# Mutating a minibinder against a Bacillales HNH endonuclease

The target was an HNH endonuclease from Bacillales, possibly a single domain of it.

Target sequence: MSNLTKETFTKCINLLKQVAKQNELSELVISSKDVHKLVGGYPGKDHRMPVCCDAMYDAMSDKDEILEKPPKDKGASLKIKYYL

Starting binder sequence: NSEELKRLILKKTIEINGKIYEIPADSEFEDEEAIEEFLKNLDEILEEVEKDPEKFKEFKEGVEELLKVPVGKENILAKAAILLQLELIIEELN

Co-folded model of the target and the binder:
Amino acid sequence: MSNLTKETFTKCINLLKQVAKQNELSELVISSKDVHKLVGGYPGKDHRMPVCCDAMYDAMSDKDEILEKPPKDKGASLKIKYYL
Amino acid sequence: NSEELKRLILKKTIEINGKIYEIPADSEFEDEEAIEEFLKNLDEILEEVEKDPEKFKEFKEGVEELLKVPVGKENILAKAAILLQLELIIEELN
């Protein structure tokens, strides 16, 4: 429960970007479902998918792309391409 | 405690950059000796780290060194996912 914070989701996204960039990948493409699985607590009745999506949106720069947008903006199908 | 930590390293199936990974990957890191040794001993390391602040400091330093270990292209994002699990463990122990 205490680990399902925006800070934790943000750390997840930033670590993935960091390692991908250090290994010369040009992009990171990942869904909110998979970000939440990596952090833990998903699937599950106590998940924090809207918080996960908020972290994913906040981690975007102007050049990044939303590849899939869930019907209500903050669902498990959100998929973002982060340019590195 | 160690039951909470073991839940963090449970196997999960994820997709990154269009490729599906099972994380932590038992076979994807066999060619990267440093990562494989670390993961092999992880349960025992975590029990000691929970009890000893100096071991916790060493664990944190070890995670930072693992970030620098090169892996083959197909394993880069699996490595990132494992390092994430280790960072979450560090947060839990703080």

Nothing here was measured experimentally; all structures and binding effects are computational predictions.

## 1. K12E and I76H

In the starting binder, the first parent, loop residue Lys12 packed against target Lys37 and hydrogen-bonded to its backbone, while Ile76 in helix 4 touched target Val19, Asn23 and Leu25. With K12E and I76H, predicted affinity fell sharply. No reliable pose emerged, and either the charge reversal or the polar histidine could have been responsible.

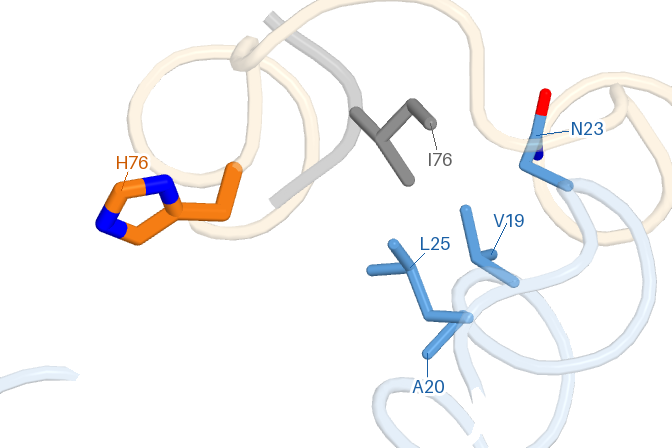
I76H near target Val19, Ala20, Asn23 and Leu25, with the old side chain gray, the new one orange and target residues blue. Throughout, dashed lines are the polar contacts of just the one model drawn; the text goes by what most predictions agree on, which may be fewer bonds.

## 2. G62S

Gly62, in binder helix 3, had no consistent target contact. The G62S mutant roughly matched the parent in predicted affinity and was not kept. Serine also stayed off the interface, which probably explains the indifference.

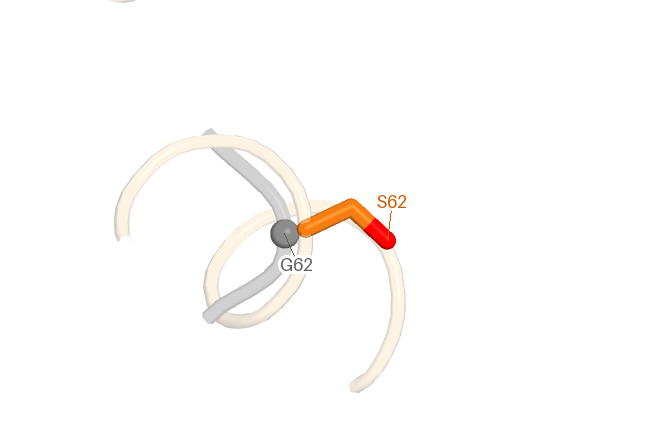
G62S, with no target residue near enough to draw.

## 3. L84I and L88I

In helix 4, Leu84 packed against target Cys12, Leu15 and Leu38, and Leu88 against target Val39. Carrying L84I and L88I, the binder was predicted to bind worse than the parent. Ile84 traded target Leu38 for Val39, Ile88 moved to target Thr8, and binder residues 12–14 lost contacts with target Lys37. Branching nearer the backbone may have altered how the helix sat.

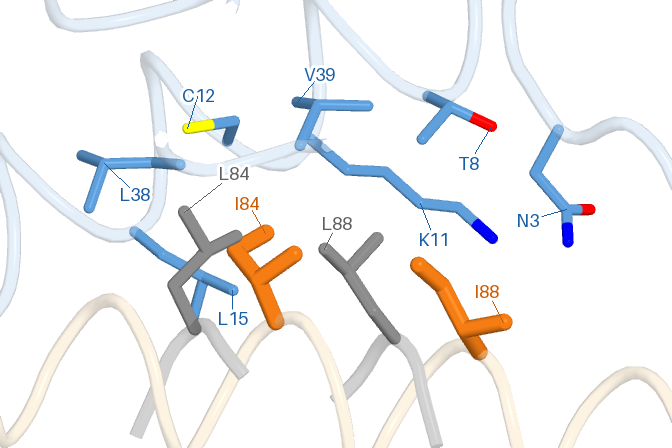
L84I and L88I with target Thr8, Cys12, Leu15, Leu38 and Val39.

## 4. I16V

Ile16, in binder strand 1, rested against target Ile30. According to the prediction, the I16V mutant bound worse than the parent. Its placement was uncertain; valine, one carbon shorter, may have reached Ile30 less well.

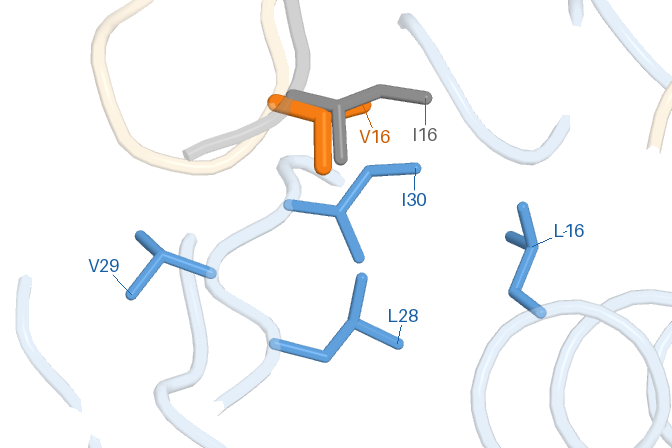
I16V near target Leu28, Val29 and Ile30.

## 5. A80Y and L84M

Ala80 in helix 4 lay against target Leu16 and Val19, one turn from Leu84 and its contacts with target Cys12, Leu15 and Leu38. A80Y with L84M made for a much worse binder in the model. No dependable pose was found. Tyrosine could have crowded the space alanine occupied, though methionine's share was unknown.

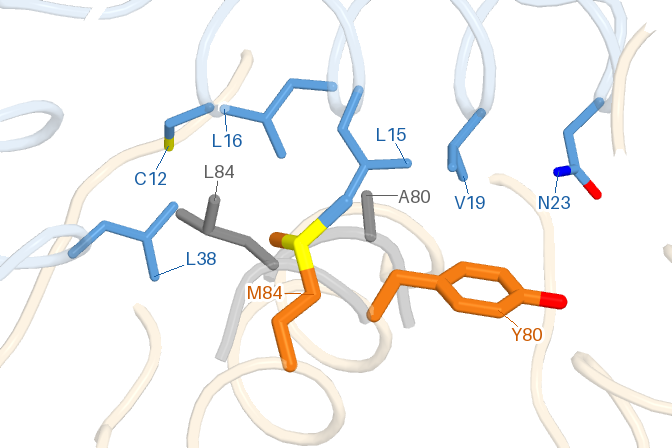
A80Y and L84M among target Cys12, Leu15, Leu16, Val19 and Leu38.

## 6. E87D and L88E

Further along helix 4, Glu87 grazed target Leu15, and Leu88 packed against target Val39. With E87D and L88E, predicted affinity dropped steeply. The mutant could not be placed reliably. A carboxylate beside nonpolar surface may have been costly, as may aspartate's weaker preference for helices.

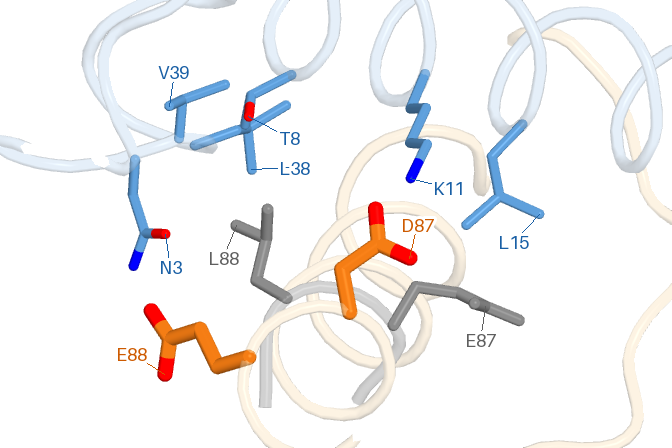
E87D and L88E near target Thr8, Lys11, Leu15 and Val39.

## 7. N17L and Q85V

Loop residue Asn17 hydrogen-bonded to the backbone of target Glu27 and Val29, and Gln85 in helix 4 to that of target Leu38. The N17L/Q85V mutant had far lower predicted affinity than the parent. Its pose was unresolved. Neither new side chain can form hydrogen bonds, a plausible cause.

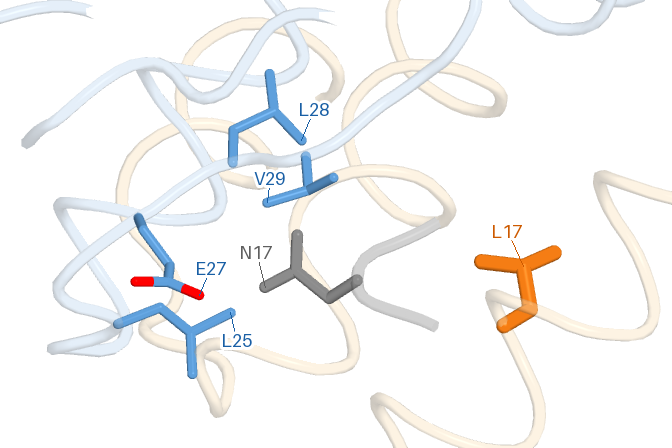
N17L near target Leu25, Glu27, Leu28 and Val29.

## 8. A81G

Ala81 in helix 4 only brushed target Leu16 and Leu38. Carrying A81G, the binder was predicted to bind better, and it became the parent.

Gly81 still grazed Leu38, but the pose shifted. The backbone of binder Leu67 gained a hydrogen bond to target Gln22, Ala80 reached target Leu15, and Leu84 reached target Val39. Binder Lys12 and Thr13 lost their hydrogen bonds to target Lys37, and Ile14 left target Asp34. Removing a methyl group perhaps let the helix settle into a better fit.

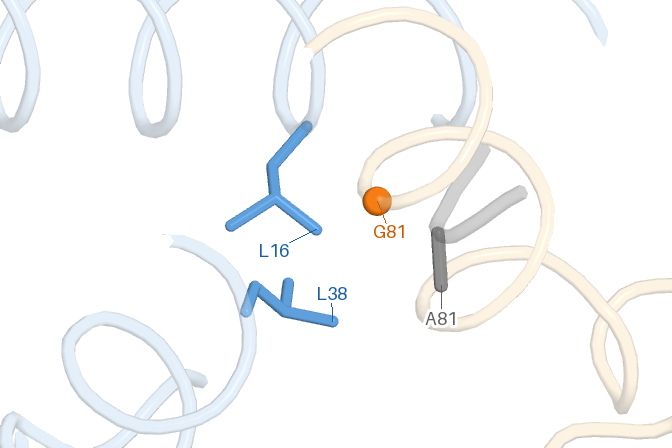
A81G beside target Leu16 and Leu38.

## 9. V71Y

Loop residue Val71 hydrogen-bonded through its backbone to target Asn23. According to the prediction, the V71Y mutant bound far worse than the parent. No trustworthy pose remained. Tyrosine has the same backbone groups, so its bulk was the likelier problem.

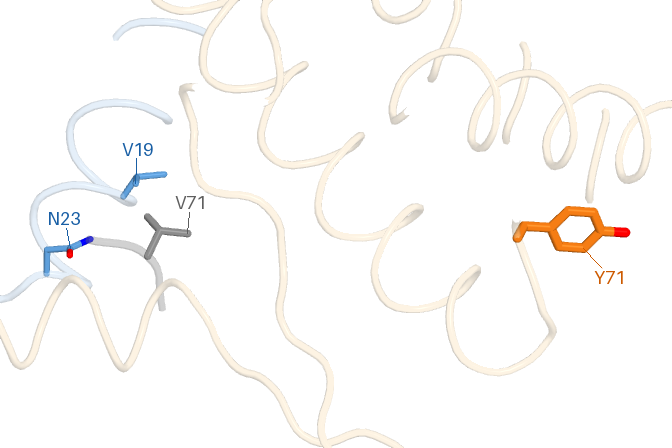
V71Y near target Val19 and Asn23.

## 10. K68H

Lys68 in helix 3 made only glancing contact with target Gln22. K68H made for a much worse binder in the model. The pose became uncertain, and so light a contact did not explain so large an effect.

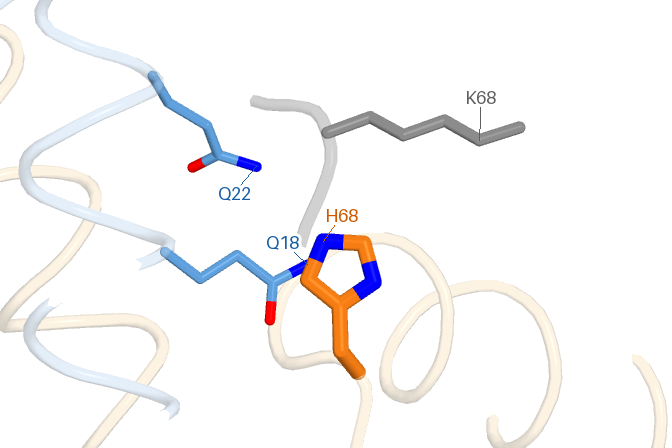
K68H near target Gln18 and Gln22.

## 11. L77K

In the parent, Leu77 of helix 4 packed against target Leu38. With L77K, predicted affinity rose greatly, and this mutant became the parent. Lys77 packed against target Leu16 and Asp34 and formed a salt bridge with Asp34. Lysine probably suited this boundary because its hydrocarbon stem could cover nonpolar surface while its charged tip met the acid.

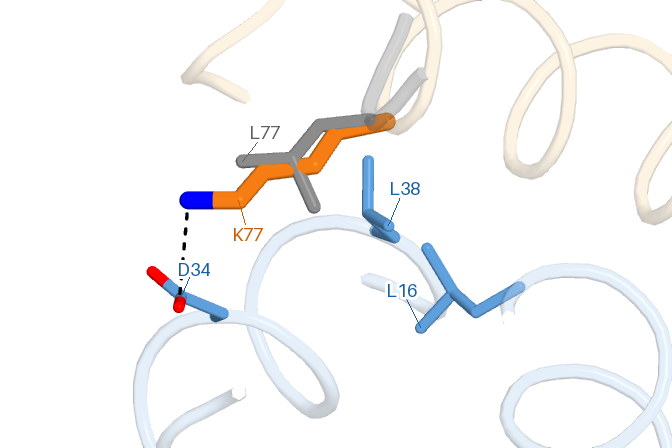
L77K with target Leu16, Asp34 and Leu38.

## 12. Y21F and E30D

Tyr21 in strand 2 had no lasting target contact, and loop residue Glu30 skimmed target Lys37. The Y21F/E30D mutant exceeded the parent in predicted affinity, so both mutations were carried forward. Phe21 stayed off the target and Asp30 still only skimmed Lys37. The contacts did not explain the gain, and neither mutation could be credited alone.

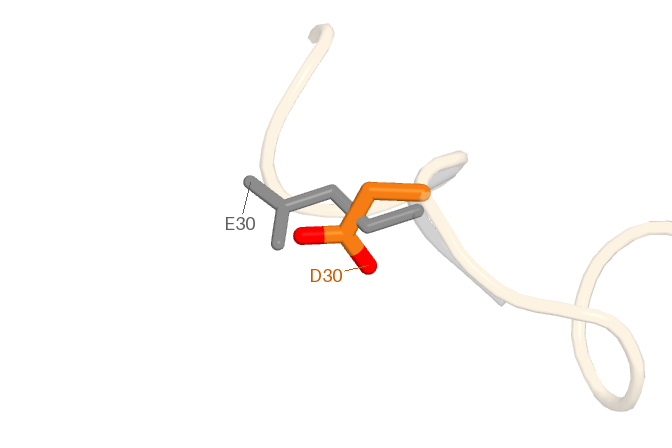
E30D, with no target residue within drawing range.

## 13. K77Y and L88Q

Lys77 now touched target Leu16, Asp34 and Leu38 and held its salt bridge, while Leu88 lay against target Thr8. Carrying K77Y and L88Q, the binder was predicted to bind far worse than the parent. Tyr77 kept the packing and hydrogen-bonded to the backbone of target Val29, but the salt bridge was gone. Gln88 only grazed target Ser2 and Thr8, and binder Ile76 and Glu87 also lost packing. The new hydrogen bond apparently could not offset these losses.

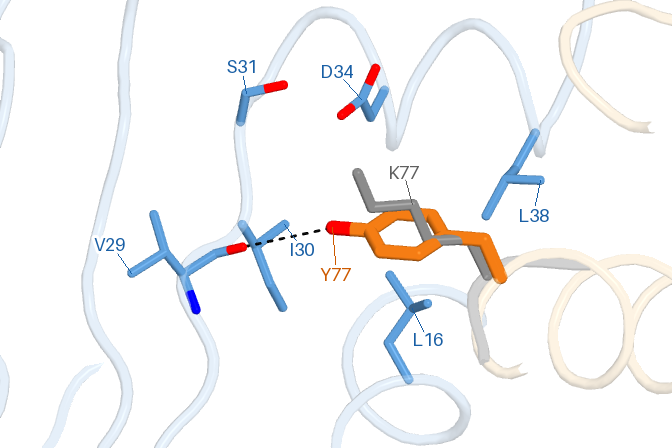
K77Y with target Leu16, Val29, Asp34 and Leu38.

## 14. V71I

Val71 still made its backbone hydrogen bond to target Asn23. According to the prediction, the V71I mutant bound worse than the parent. Ile71 kept that bond, so the contacts offered no explanation. Together with the larger loss for tyrosine, this suggested little room for extra bulk.

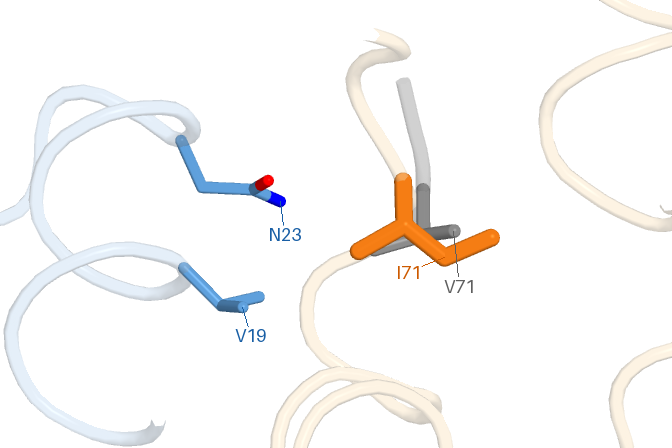
V71I beside target Val19 and Asn23.

## 15. L83M and L84D

In helix 4, Leu83 touched target Leu15, while Leu84 nestled among target Thr8, Lys11, Cys12, Leu15 and Val39. L83M with L84D made for a far worse binder in the model. No reliable complex emerged. Burying aspartate's charge in a largely nonpolar pocket was the likelier cause, although it was not tested alone.

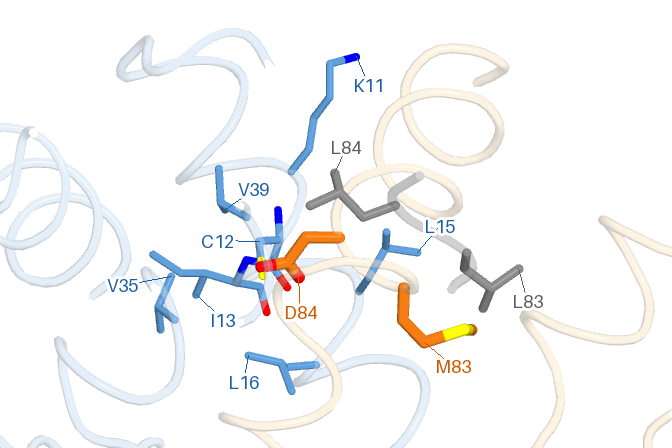
L83M and L84D near target Lys11, Cys12, Leu15 and Val39.

## 16. A80P

Ala80 sat against target Leu15 and Leu16 in this parent. With A80P, predicted affinity fell heavily. The binder had no well-defined pose. Proline lacks the amide hydrogen needed within a helix and probably distorted helix 4.

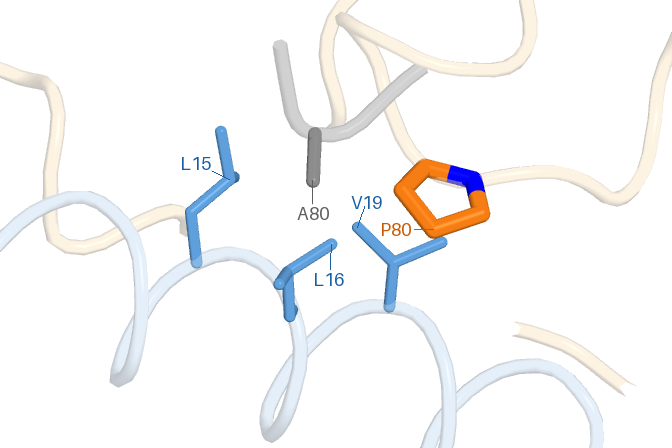
A80P beside target Leu15, Leu16 and Val19.

## 17. E32Q and L88M

Glu32 in helix 2 hydrogen-bonded to the backbone of target Gly41, and Leu88 packed against target Thr8. The E32Q/L88M mutant had much lower predicted affinity than the parent. Gln32 lost the bond and merely brushed target Lys37, Gly40, Gly41 and Tyr42, while Met88 only grazed target Asn3 and Thr8. Two loosened contacts seemingly outweighed a new hydrogen bond from binder Gln85 to the backbone of target Val39.

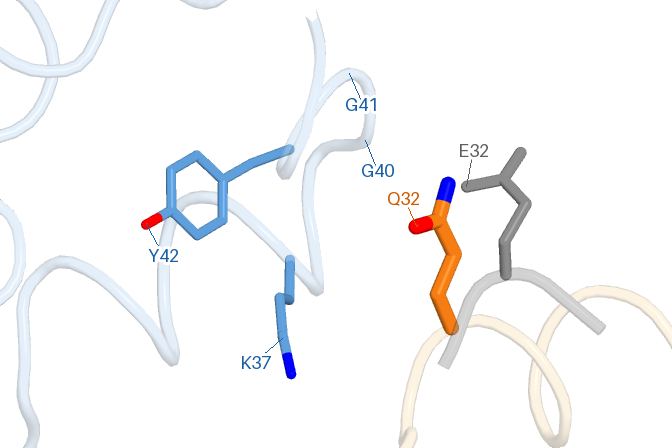
E32Q near target Lys37, Gly40, Gly41 and Tyr42.

## 18. K79A

Lys79 in helix 4 packed against target Val19 and hydrogen-bonded to target Gln22. Carrying K79A, the binder was predicted to bind far worse than the parent. Ala79 hardly reached Val19 and lost the hydrogen bond, and binder Glu32 lost its bond to target Gly41. New contacts from binder Ile35 and Gly72 did not compensate, suggesting that lysine's length and polar tip mattered.

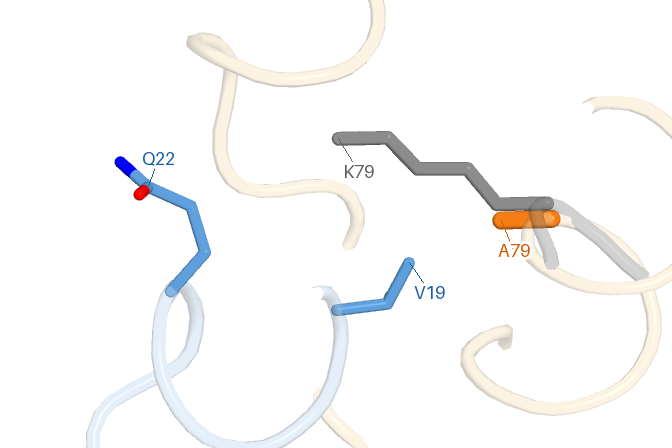
K79A beside target Val19 and Gln22.

## 19. E32D and I76L

Glu32 bonded to the backbone of target Gly41, and Ile76 packed against target Val19, Ala20, Asn23 and Leu25. According to the prediction, the E32D/I76L mutant bound worse than the parent. Asp32 kept the charge but lost the bond, perhaps for lack of reach, and Leu76 lost target Leu25. Either change could have contributed.

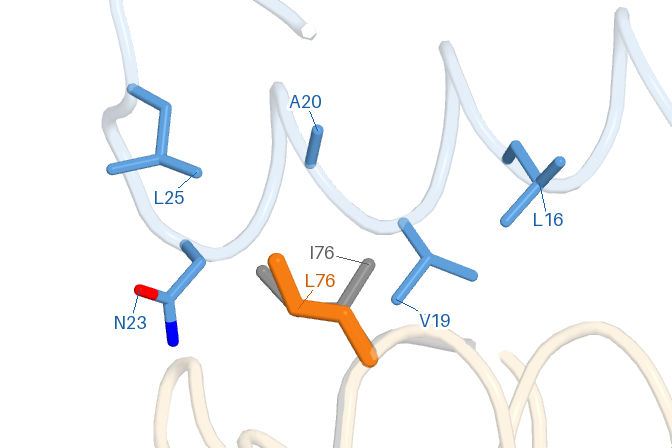
I76L with target Val19, Ala20, Asn23 and Leu25.

## What the predictions favor against this target

The best design was mutant 12, carrying Y21F, E30D, L77K and A81G. It was predicted to bind far better than the starting binder, with a confidently modelled interface.

Final binder sequence: NSEELKRLILKKTIEINGKIFEIPADSEFDDEEAIEEFLKNLDEILEEVEKDPEKFKEFKEGVEELLKVPVGKENIKAKAGILLQLELIIEELN

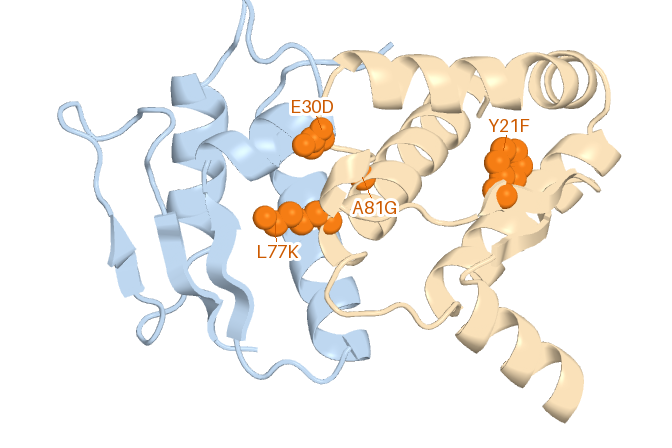
The final complex, with the target pale blue, the binder pale orange and mutated side chains as orange spheres.

The predictions favored an intact helix 4 laid against the target's nonpolar helical surface. Binder Ile76 covered target Val19, Ala20 and Leu25, small Ala80 fitted against target Leu15 and Leu16, and Leu84 filled the pocket by target Cys12, Leu15 and Val39. Binder Leu83 and Leu88 extended the packing, and glycine was preferred to alanine at 81.

Around that core, the models favored long side chains with polar tips, most clearly binder Lys77 paired with target Asp34 and Lys79 with target Gln22. Binder Glu32 and Gln85 bonded to the backbone of target Gly41 and Leu38, and Glu91 paired with target Lys11, though it also lay near the like-charged target Glu7. The backbones of binder Leu67 and Val71 held target Gln22 and Asn23.

Single mutations argued against proline at binder position 80, larger residues at 71, histidine at 68, alanine at 79 and, in the starting pose, valine at 16. Paired mutations, less conclusively, argued against bulk at 80, acids at 84 or 88, losing the charge at 77, and even conservative replacements of Glu32, Ile76, Leu84 or Leu88.